The target is D,D-heptose 1,7-bisphosphate phosphatase from the Cyanobacteriota/Melainabacteria group.

Target sequence: MLKTLFLDRDGIINEIVMREDVVSSPRTLSEFVIRPDFIEFYRRLDSSSLSVFVVSNQPDVRRGAIAAADLEQIIAEMKARFKFTEILHCVHDDRDQCDCRKPKPGMISGLLQKYDRRADEAIIIGDSYKDILAGKAAGIGTVYLQQGYNALGACVPDYVVTQLTEVFDLPPFLNLS

Starting minibinder sequence: QEFTWRPSKEEELAYLREIYEEFKEWVEKNPNGPEARSDRAMLASLGAVIESMEEAKRRYYAQ

This is the structural model for those sequences.
Amino acid sequence: MLKTLFLDRDGIINEIVMREDVVSSPRTLSEFVIRPDFIEFYRRLDSSSLSVFVVSNQPDVRRGAIAAADLEQIIAEMKARFKFTEILHCVHDDRDQCDCRKPKPGMISGLLQKYDRRADEAIIIGDSYKDILAGKAAGIGTVYLQQGYNALGACVPDYVVTQLTEVFDLPPFLNLS
Amino acid sequence: QEFTWRPSKEEELAYLREIYEEFKEWVEKNPNGPEARSDRAMLASLGAVIESMEEAKRRYYAQ
Repeated sequence: MLKTLFLDRDGIINEIVMREDVVSSPRTLSEFVIRPDFIEFYRRLDSSSLSVFVVSNQPDVRRGAIAAADLEQIIAEMKARFKFTEILHCVHDDRDQCDCRKPKPGMISGLLQKYDRRADEAIIIGDSYKDILAGKAAGIGTVYLQQGYNALGACVPDYVVTQLTEVFDLPPFLNLS
Repeated sequence: QEFTWRPSKEEELAYLREIYEEFKEWVEKNPNGPEARSDRAMLASLGAVIESMEEAKRRYYAQ
């Protein structure tokens, strides 16, 4: 029975930001726009018994592209609107050699251990191949939200949806209590 | 769902290659563990992503 859900932030909770045709993250609260289909999706989650975690790569912090105060405002906005069990972000970029940045599984595996959760009762939903690979490395189920801006390459998720609410029709979600 | 290459992706590709080598080394040191088959499958998935990205890079510079 599914008990634990991991969510990417950008492209799942909030809209991505396009900067010169490159997918990017919000750098200010004004750029942080909650996705309408996430609002509908969350209504179903909030009525469930799932533990819901947010795990995101936020390399703009290390790169100096977002001020710490702006990141804190975005986190506060999420906490004001949604009840997540915990929000984790990795502030490192590709050169920092950390253990937490997706596709490494460190944030997922650490939360599973901290909350004594089984990998076979957990799923990640993300919009990047990095989310899918991180989930696979952690041994959890994987759901990819396919959008016009993203690509999987040769990565194969367990499930693909084009709208978040479709997730509730997937086998792991059919018997939520 | 093919990757699109940009020169800024070079750091991302390098990061994926480093992760691949770290995980490959771990898999090689644990060939008979209870997760060995799934670990090799995960390594293959990461390798396929890297190759897809390298192919996108080759297409970009062939223009």

Every structure and binding effect described here is predicted by computation, not measured.

## Mutant 1: F23Y

Phe23, in the binder's first helix, has no steady contact with the target. Swapping it for tyrosine brings a large predicted gain, and the mutant becomes the baseline. Tyr23 only grazes the target's Pro105, while the binder's Met42 now reaches Pro103. The added hydroxyl may help this edge of the interface settle, though such small changes hardly explain the size of the gain.

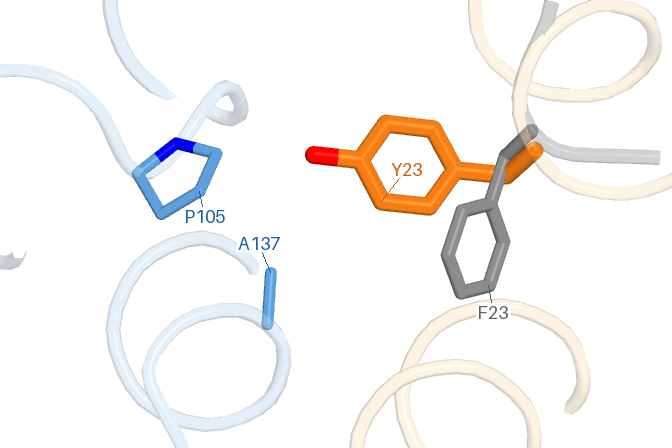
F23Y near the target's Pro105 and Ala137, with the old side chain gray, the new one orange and target residues blue. Throughout, dashed lines are the polar contacts of just the one model drawn; the text counts only contacts that most of the models share.

## Mutant 2: E12Y and M53I

Glu12, in the first helix, hydrogen-bonds to the target's Tyr129 and lies against Lys130. Met53, in the second helix, also rests on Tyr129. The mutant underperforms badly in silico, with no reliable bound arrangement. Both swaps alter partners of Tyr129, and either could be responsible.

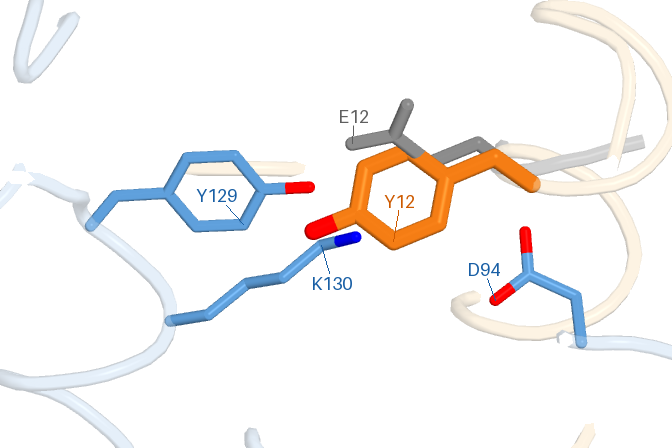
E12Y laid onto the baseline pose, with the target's Asp94, Tyr129 and Lys130.

## Mutant 3: F3I

Phe3, in the binder's N-terminal loop, nestles against the target's Tyr129, Ala151, Leu152 and Gly153. Isoleucine here is predicted to be very damaging. Ile3 retains only Gly153, and the second helix loosens too: Ser52 stops packing against Gly153, and Met53 leaves Tyr129. The broad ring probably fills this corner in a way that a shorter, branched chain cannot.

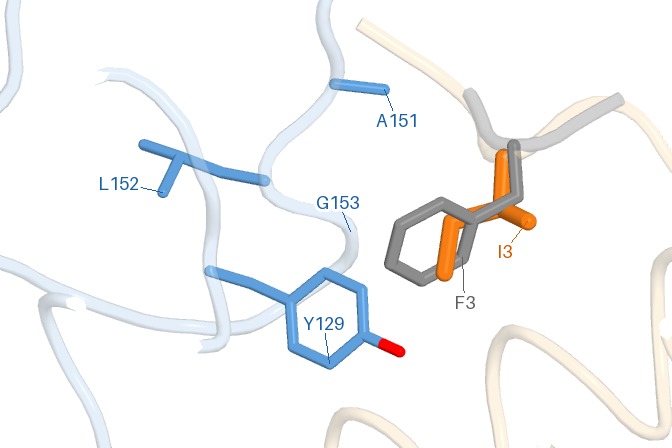
F3I beside the target's Tyr129, Ala151, Leu152 and Gly153.

## Mutant 4: I19A and A41E

Ile19, in the first helix, sits against the target's Pro103 and Lys104, while Ala41, in the second, just brushes Lys136. The pair produces a large predicted loss, and no dependable pose emerges. Alanine removes nonpolar bulk and glutamate adds charge at the rim, but their effects cannot be separated.

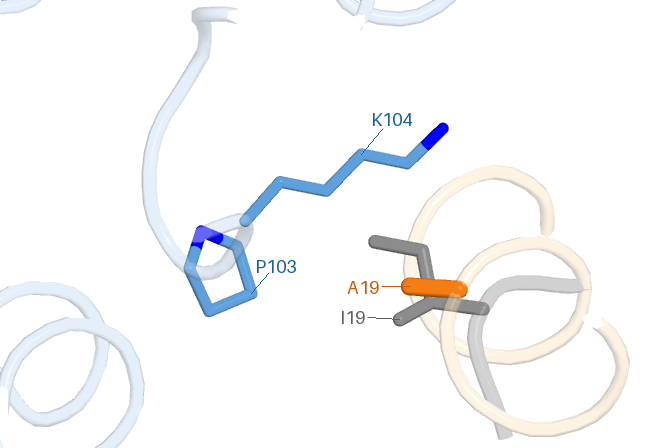
I19A with the target's Pro103 and Lys104.

## Mutant 5: E18L and M42F

Glu18, in the first helix, makes glancing contact with the target's Gln97. Met42, in the second, covers Pro103, Leu133 and Ala137. This mutant outperforms the baseline in silico, and both swaps are carried forward. Leu18 and Phe42 keep the partners of the residues they replace. A rigid ring may fit that nonpolar patch more snugly than methionine, although Leu18 could also contribute, perhaps by favoring the helix.

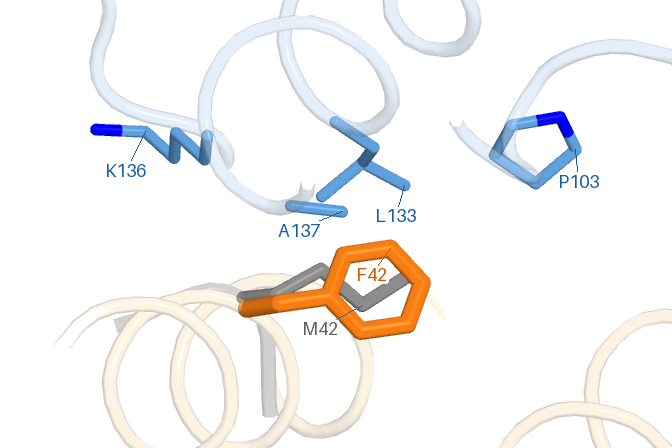
M42F with the target's Pro103, Leu133, Lys136 and Ala137.

## Mutant 6: Y15L

Tyr15, in the first helix, leans on the target's Asp94. Leucine in its place gives a predicted loss. Leu15 still touches Asp94, so the difference may lie in shape, with a flat ring covering this loop better than a branched chain.

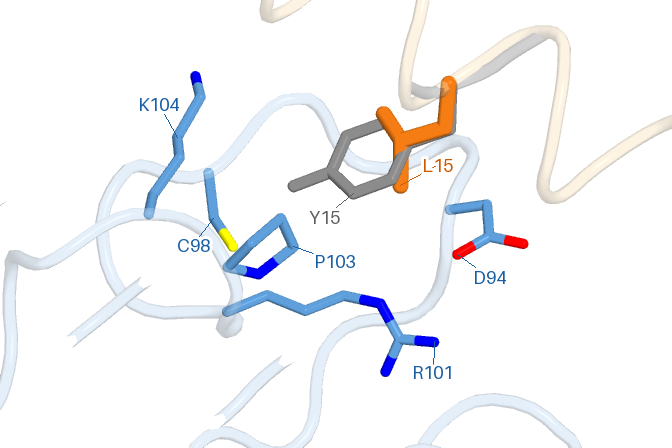
Y15L with the target's Asp94, Cys98, Arg101, Pro103 and Lys104.

## Mutant 7: F3I and S52H

The binder's Phe3 contacts the target's Tyr129 and Ala151 through Gly153, and Ser52, in the second helix, hydrogen-bonds to the backbone of Ala154. Changing both is predicted to be severely damaging, and the binder's placement becomes uncertain. F3I already caused a large loss alone, so the mutant reveals little about histidine at position 52.

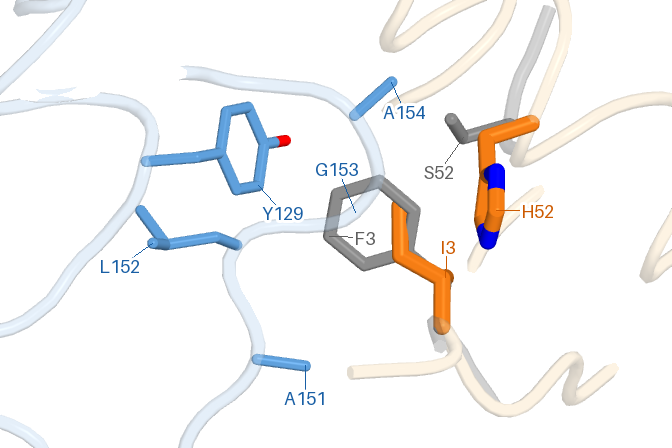
F3I and S52H with the target's Tyr129, Ala151, Leu152, Gly153 and Ala154.

## Mutant 8: Y15K

Lysine replaces the binder's Tyr15, whose ring rests on the target's Asp94. A large predicted loss follows, with no convincing docked structure. Although lysine could in principle pair with aspartate, it lacks the ring's flat surface and brings a positive charge to a region that also holds the target's Arg95 and Arg101. Either might explain the result.

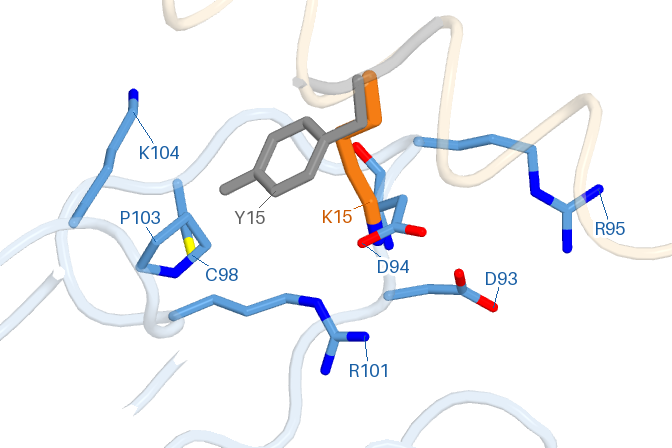
Y15K laid onto the baseline pose, with target residues including Asp94, Arg95 and Arg101.

## Mutant 9: F42S

The binder's Phe42 spans the target's Pro103, Leu133 and Ala137. With serine there, the mutant falls far below the baseline in silico and finds no well-defined pose. A small polar side chain presumably leaves this nonpolar patch uncovered.

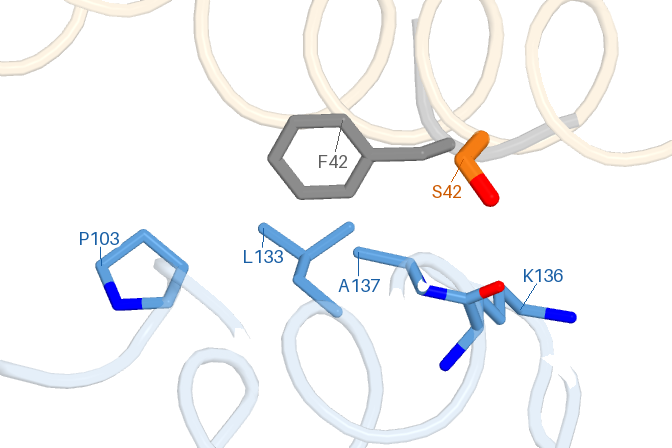
F42S laid onto the baseline pose, with the target's Pro103, Leu133, Lys136 and Ala137.

## Mutant 10: E12I and I19A

Both swaps fall in the first helix, where Glu12 hydrogen-bonds to the target's Tyr129 and Ile19 meets Pro103 and Lys104. The predicted loss is large, and the complex cannot be modelled with confidence. Isoleucine cannot form the hydrogen bond and alanine offers less surface, so either or both may be at fault.

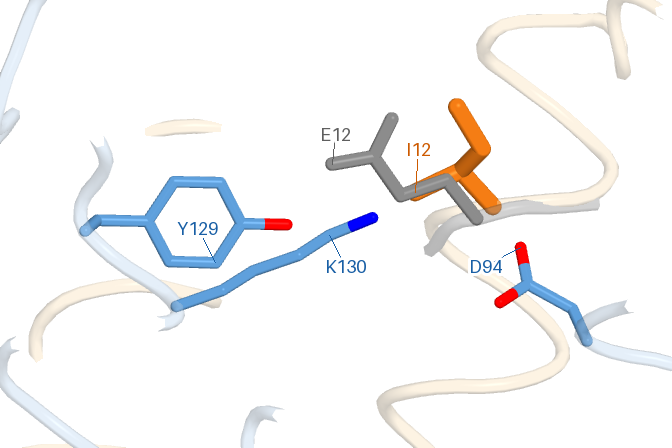
E12I laid onto the baseline pose, with the target's Asp94, Tyr129 and Lys130.

## Mutant 11: F42L

Leucine takes the place of the binder's Phe42, which lies across the target's Pro103, Leu133 and Ala137. The mutant underperforms in silico, though less severely than F42S. Leu42 touches Lys136 and Ala137 but gives up Pro103 and Leu133, and the binder's Ser45 loses Lys136. A salt bridge gained between the binder's Glu12 and the target's Lys130 does not compensate. Position 42 seems to need reach as well as hydrophobicity.

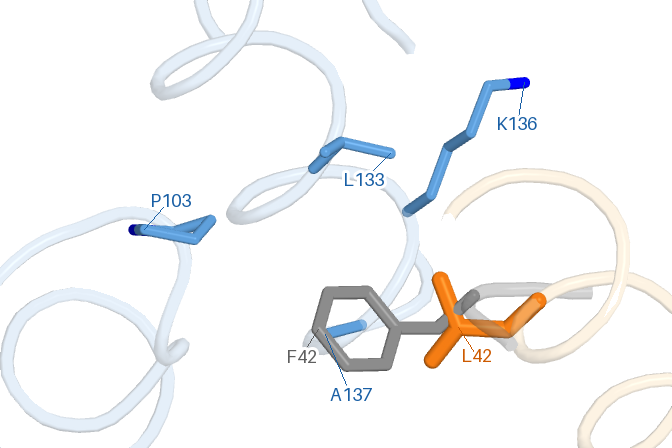
F42L with the target's Pro103, Leu133, Lys136 and Ala137.

## Mutant 12: D39Y

Asp39, in the second helix, scarcely reaches the target's Ala137. Tyrosine is predicted to be highly advantageous, and the mutant becomes the baseline. Tyr39 rests against Ala137, and the binder's Tyr23 now makes fuller contact with Pro105. An aromatic ring likely suits these nonpolar neighbors better than a carboxylate, which is costly to strip of water.

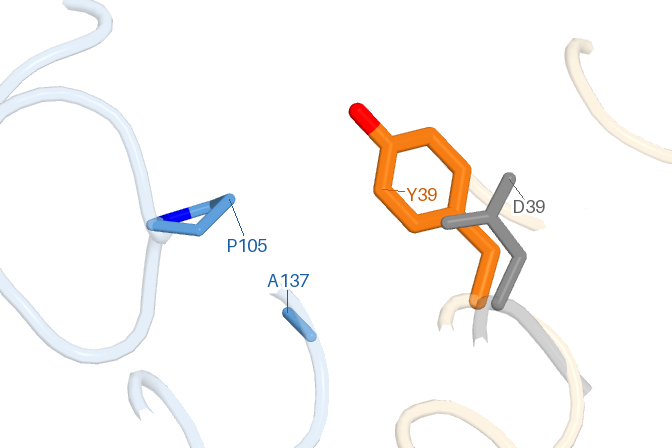
D39Y near the target's Pro105 and Ala137.

## Mutant 13: K9D

Lys9, in the first helix, makes no lasting contact with the target. Reversing its charge is predicted to be tolerated, and the baseline stays. Asp9 also remains clear of the target, which probably explains the indifference. The binder's Glu12 gains a salt bridge to the target's Lys130, without evident benefit.

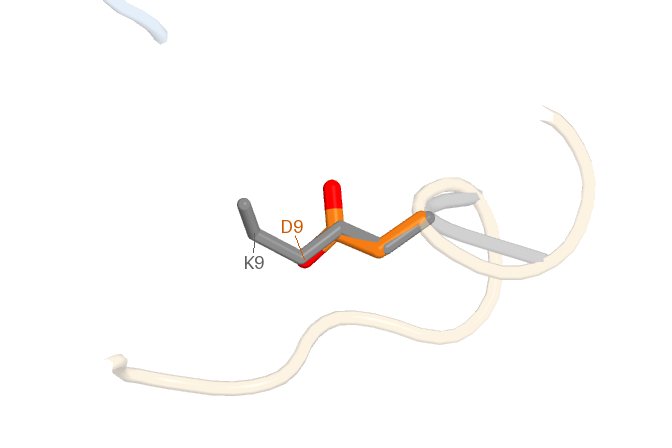
K9D, with no target residue close enough to be drawn.

## Mutant 14: Y15F

This swap removes the hydroxyl from the binder's Tyr15, which sits on the target's Asp94. Predicted binding is essentially unchanged, so tyrosine is retained. Phe15 keeps Asp94 and also touches Arg95. Together with the losses for leucine and lysine, this suggests that the ring matters and the hydroxyl is dispensable.

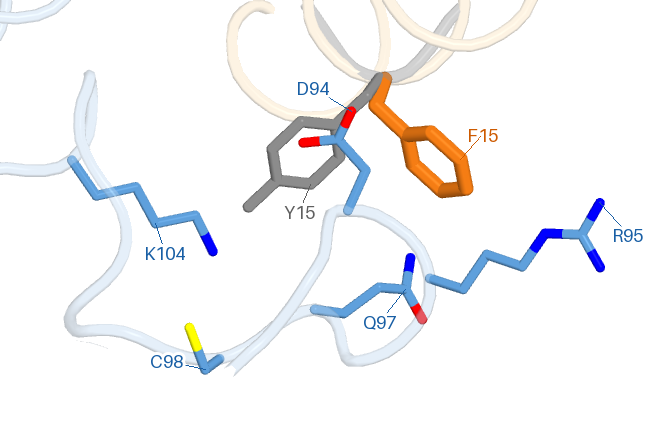
Y15F with the target's Asp94, Arg95, Gln97, Cys98 and Lys104.

## Mutant 15: E12K

The binder's Glu12, hydrogen-bonded to the target's Tyr129, becomes lysine. The result is a large predicted loss. The binder adopts a different pose, in which Lys12 touches the target's Met18 and forms a salt bridge with Asp21. Lysine cannot accept the original hydrogen bond and may be repelled by the target's Lys130. Glutamate thus appears to help set the pose, consistent with the earlier paired swaps at this position.

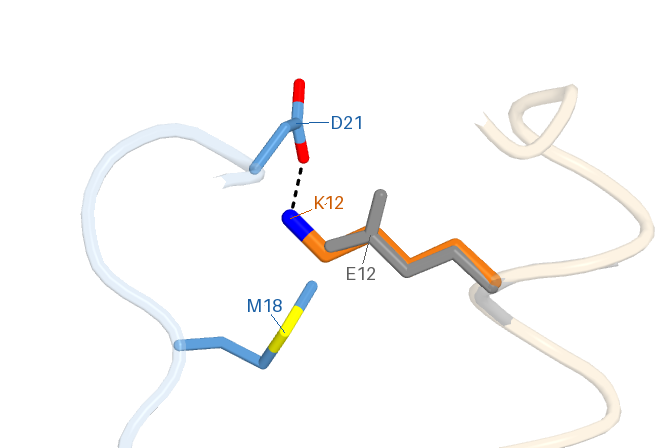
E12K with the old binder laid onto the new pose, beside the target's Met18 and Asp21.

## Mutant 16: M53S

Met53, in the second helix, lies against the ring of the target's Tyr129. Serine is predicted to be strongly damaging, leaving no trustworthy pose. Methionine's long, sulfur-containing chain pairs well with aromatic rings, and serine is probably too short and polar to stand in for it.

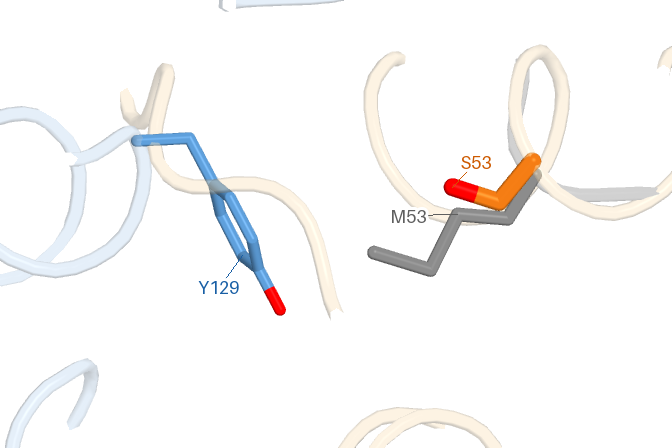
M53S laid onto the baseline pose, with the target's Tyr129.

## Mutant 17: L46I

Leu46, in the second helix, contacts the target's Leu133. The isoleucine mutant performs about like the baseline in silico and is not adopted. Ile46 preserves the contact, although the binder's Leu16 slips off Pro103 and its Glu11 packs less against Arg95. Either isomer seems to supply enough nonpolar surface.

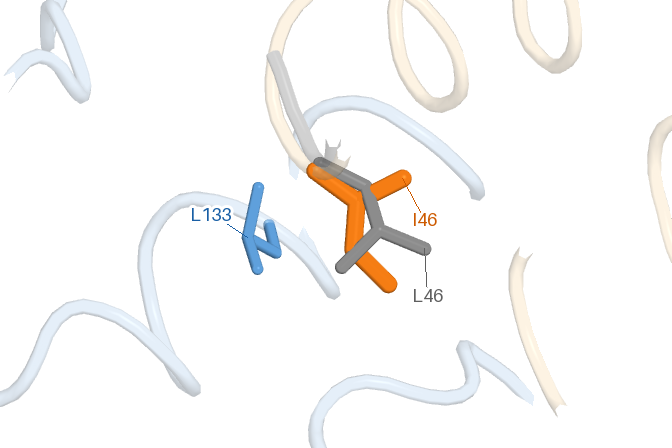
L46I beside the target's Leu133.

## Mutant 18: I19V

Valine shortens the binder's Ile19, which touches the target's Pro103 and Lys104. The swap is predicted to be tolerated, and the baseline stands. Val19 keeps Lys104 but loses Pro103. Elsewhere, the binder's Arg6 gains contact with the target's Val22, and its Glu11 loses the salt bridge to Arg95. A slightly smaller nonpolar residue appears sufficient, and that salt bridge looks nonessential.

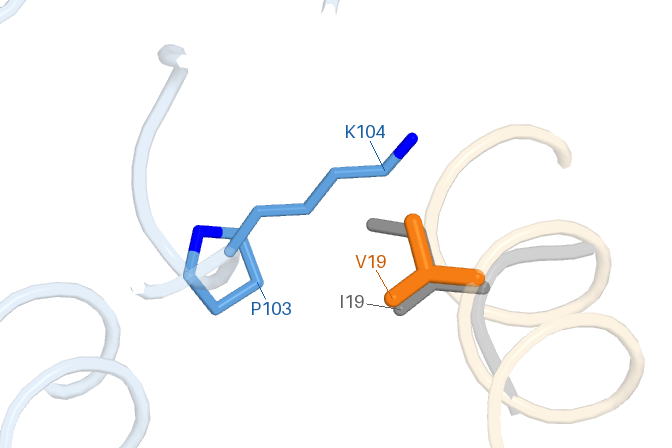
I19V with the target's Pro103 and Lys104.

## The final design

The best design is mutant 12, which carries E18L, F23Y, D39Y and M42F. It far outperforms the starting binder in silico, and its interface is predicted with confidence.

Final sequence: QEFTWRPSKEEELAYLRLIYEEYKEWVEKNPNGPEARSYRAFLASLGAVIESMEEAKRRYYAQ

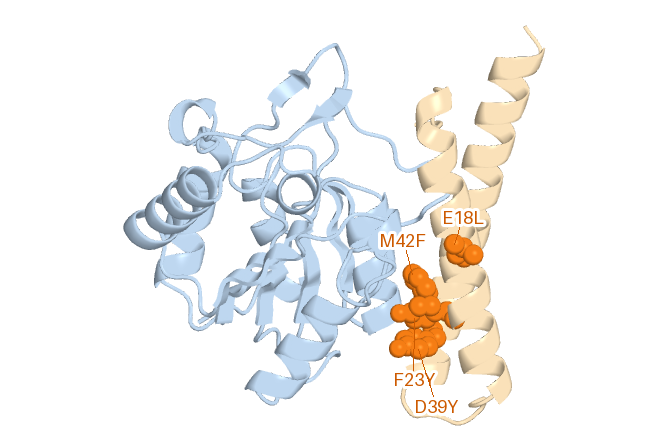
The whole final complex, with the target pale blue, the binder pale orange and the side chains that differ from the start as orange spheres.

## What the predictions favor

Around the target's Tyr129, the predictions favor keeping the binder's phenylalanine at position 3, a hydrogen-bonding glutamate at 12 and methionine at 53. On the nonpolar surface formed by the target's Pro103, Pro105, Leu133 and Ala137, they favor aromatic side chains: phenylalanine at binder position 42 and tyrosine at 23 and 39. Both tyrosines bring large predicted gains at positions that previously had little or no contact.

Binder position 15 calls for a ring against the target's Asp94, either tyrosine or phenylalanine. Position 19 accepts isoleucine or valine, position 46 accepts leucine or isoleucine, and position 9 tolerates either charge.

The swaps to avoid, by these predictions, are branched aliphatic chains in place of the rings at 3, 15 and 42, serine at 42 or 53, and lysine at 12 or 15. Alanine at 19 is suspect, though it appears only alongside other swaps. Overall, the predictions reward well-fitted nonpolar and aromatic contact more than added salt bridges.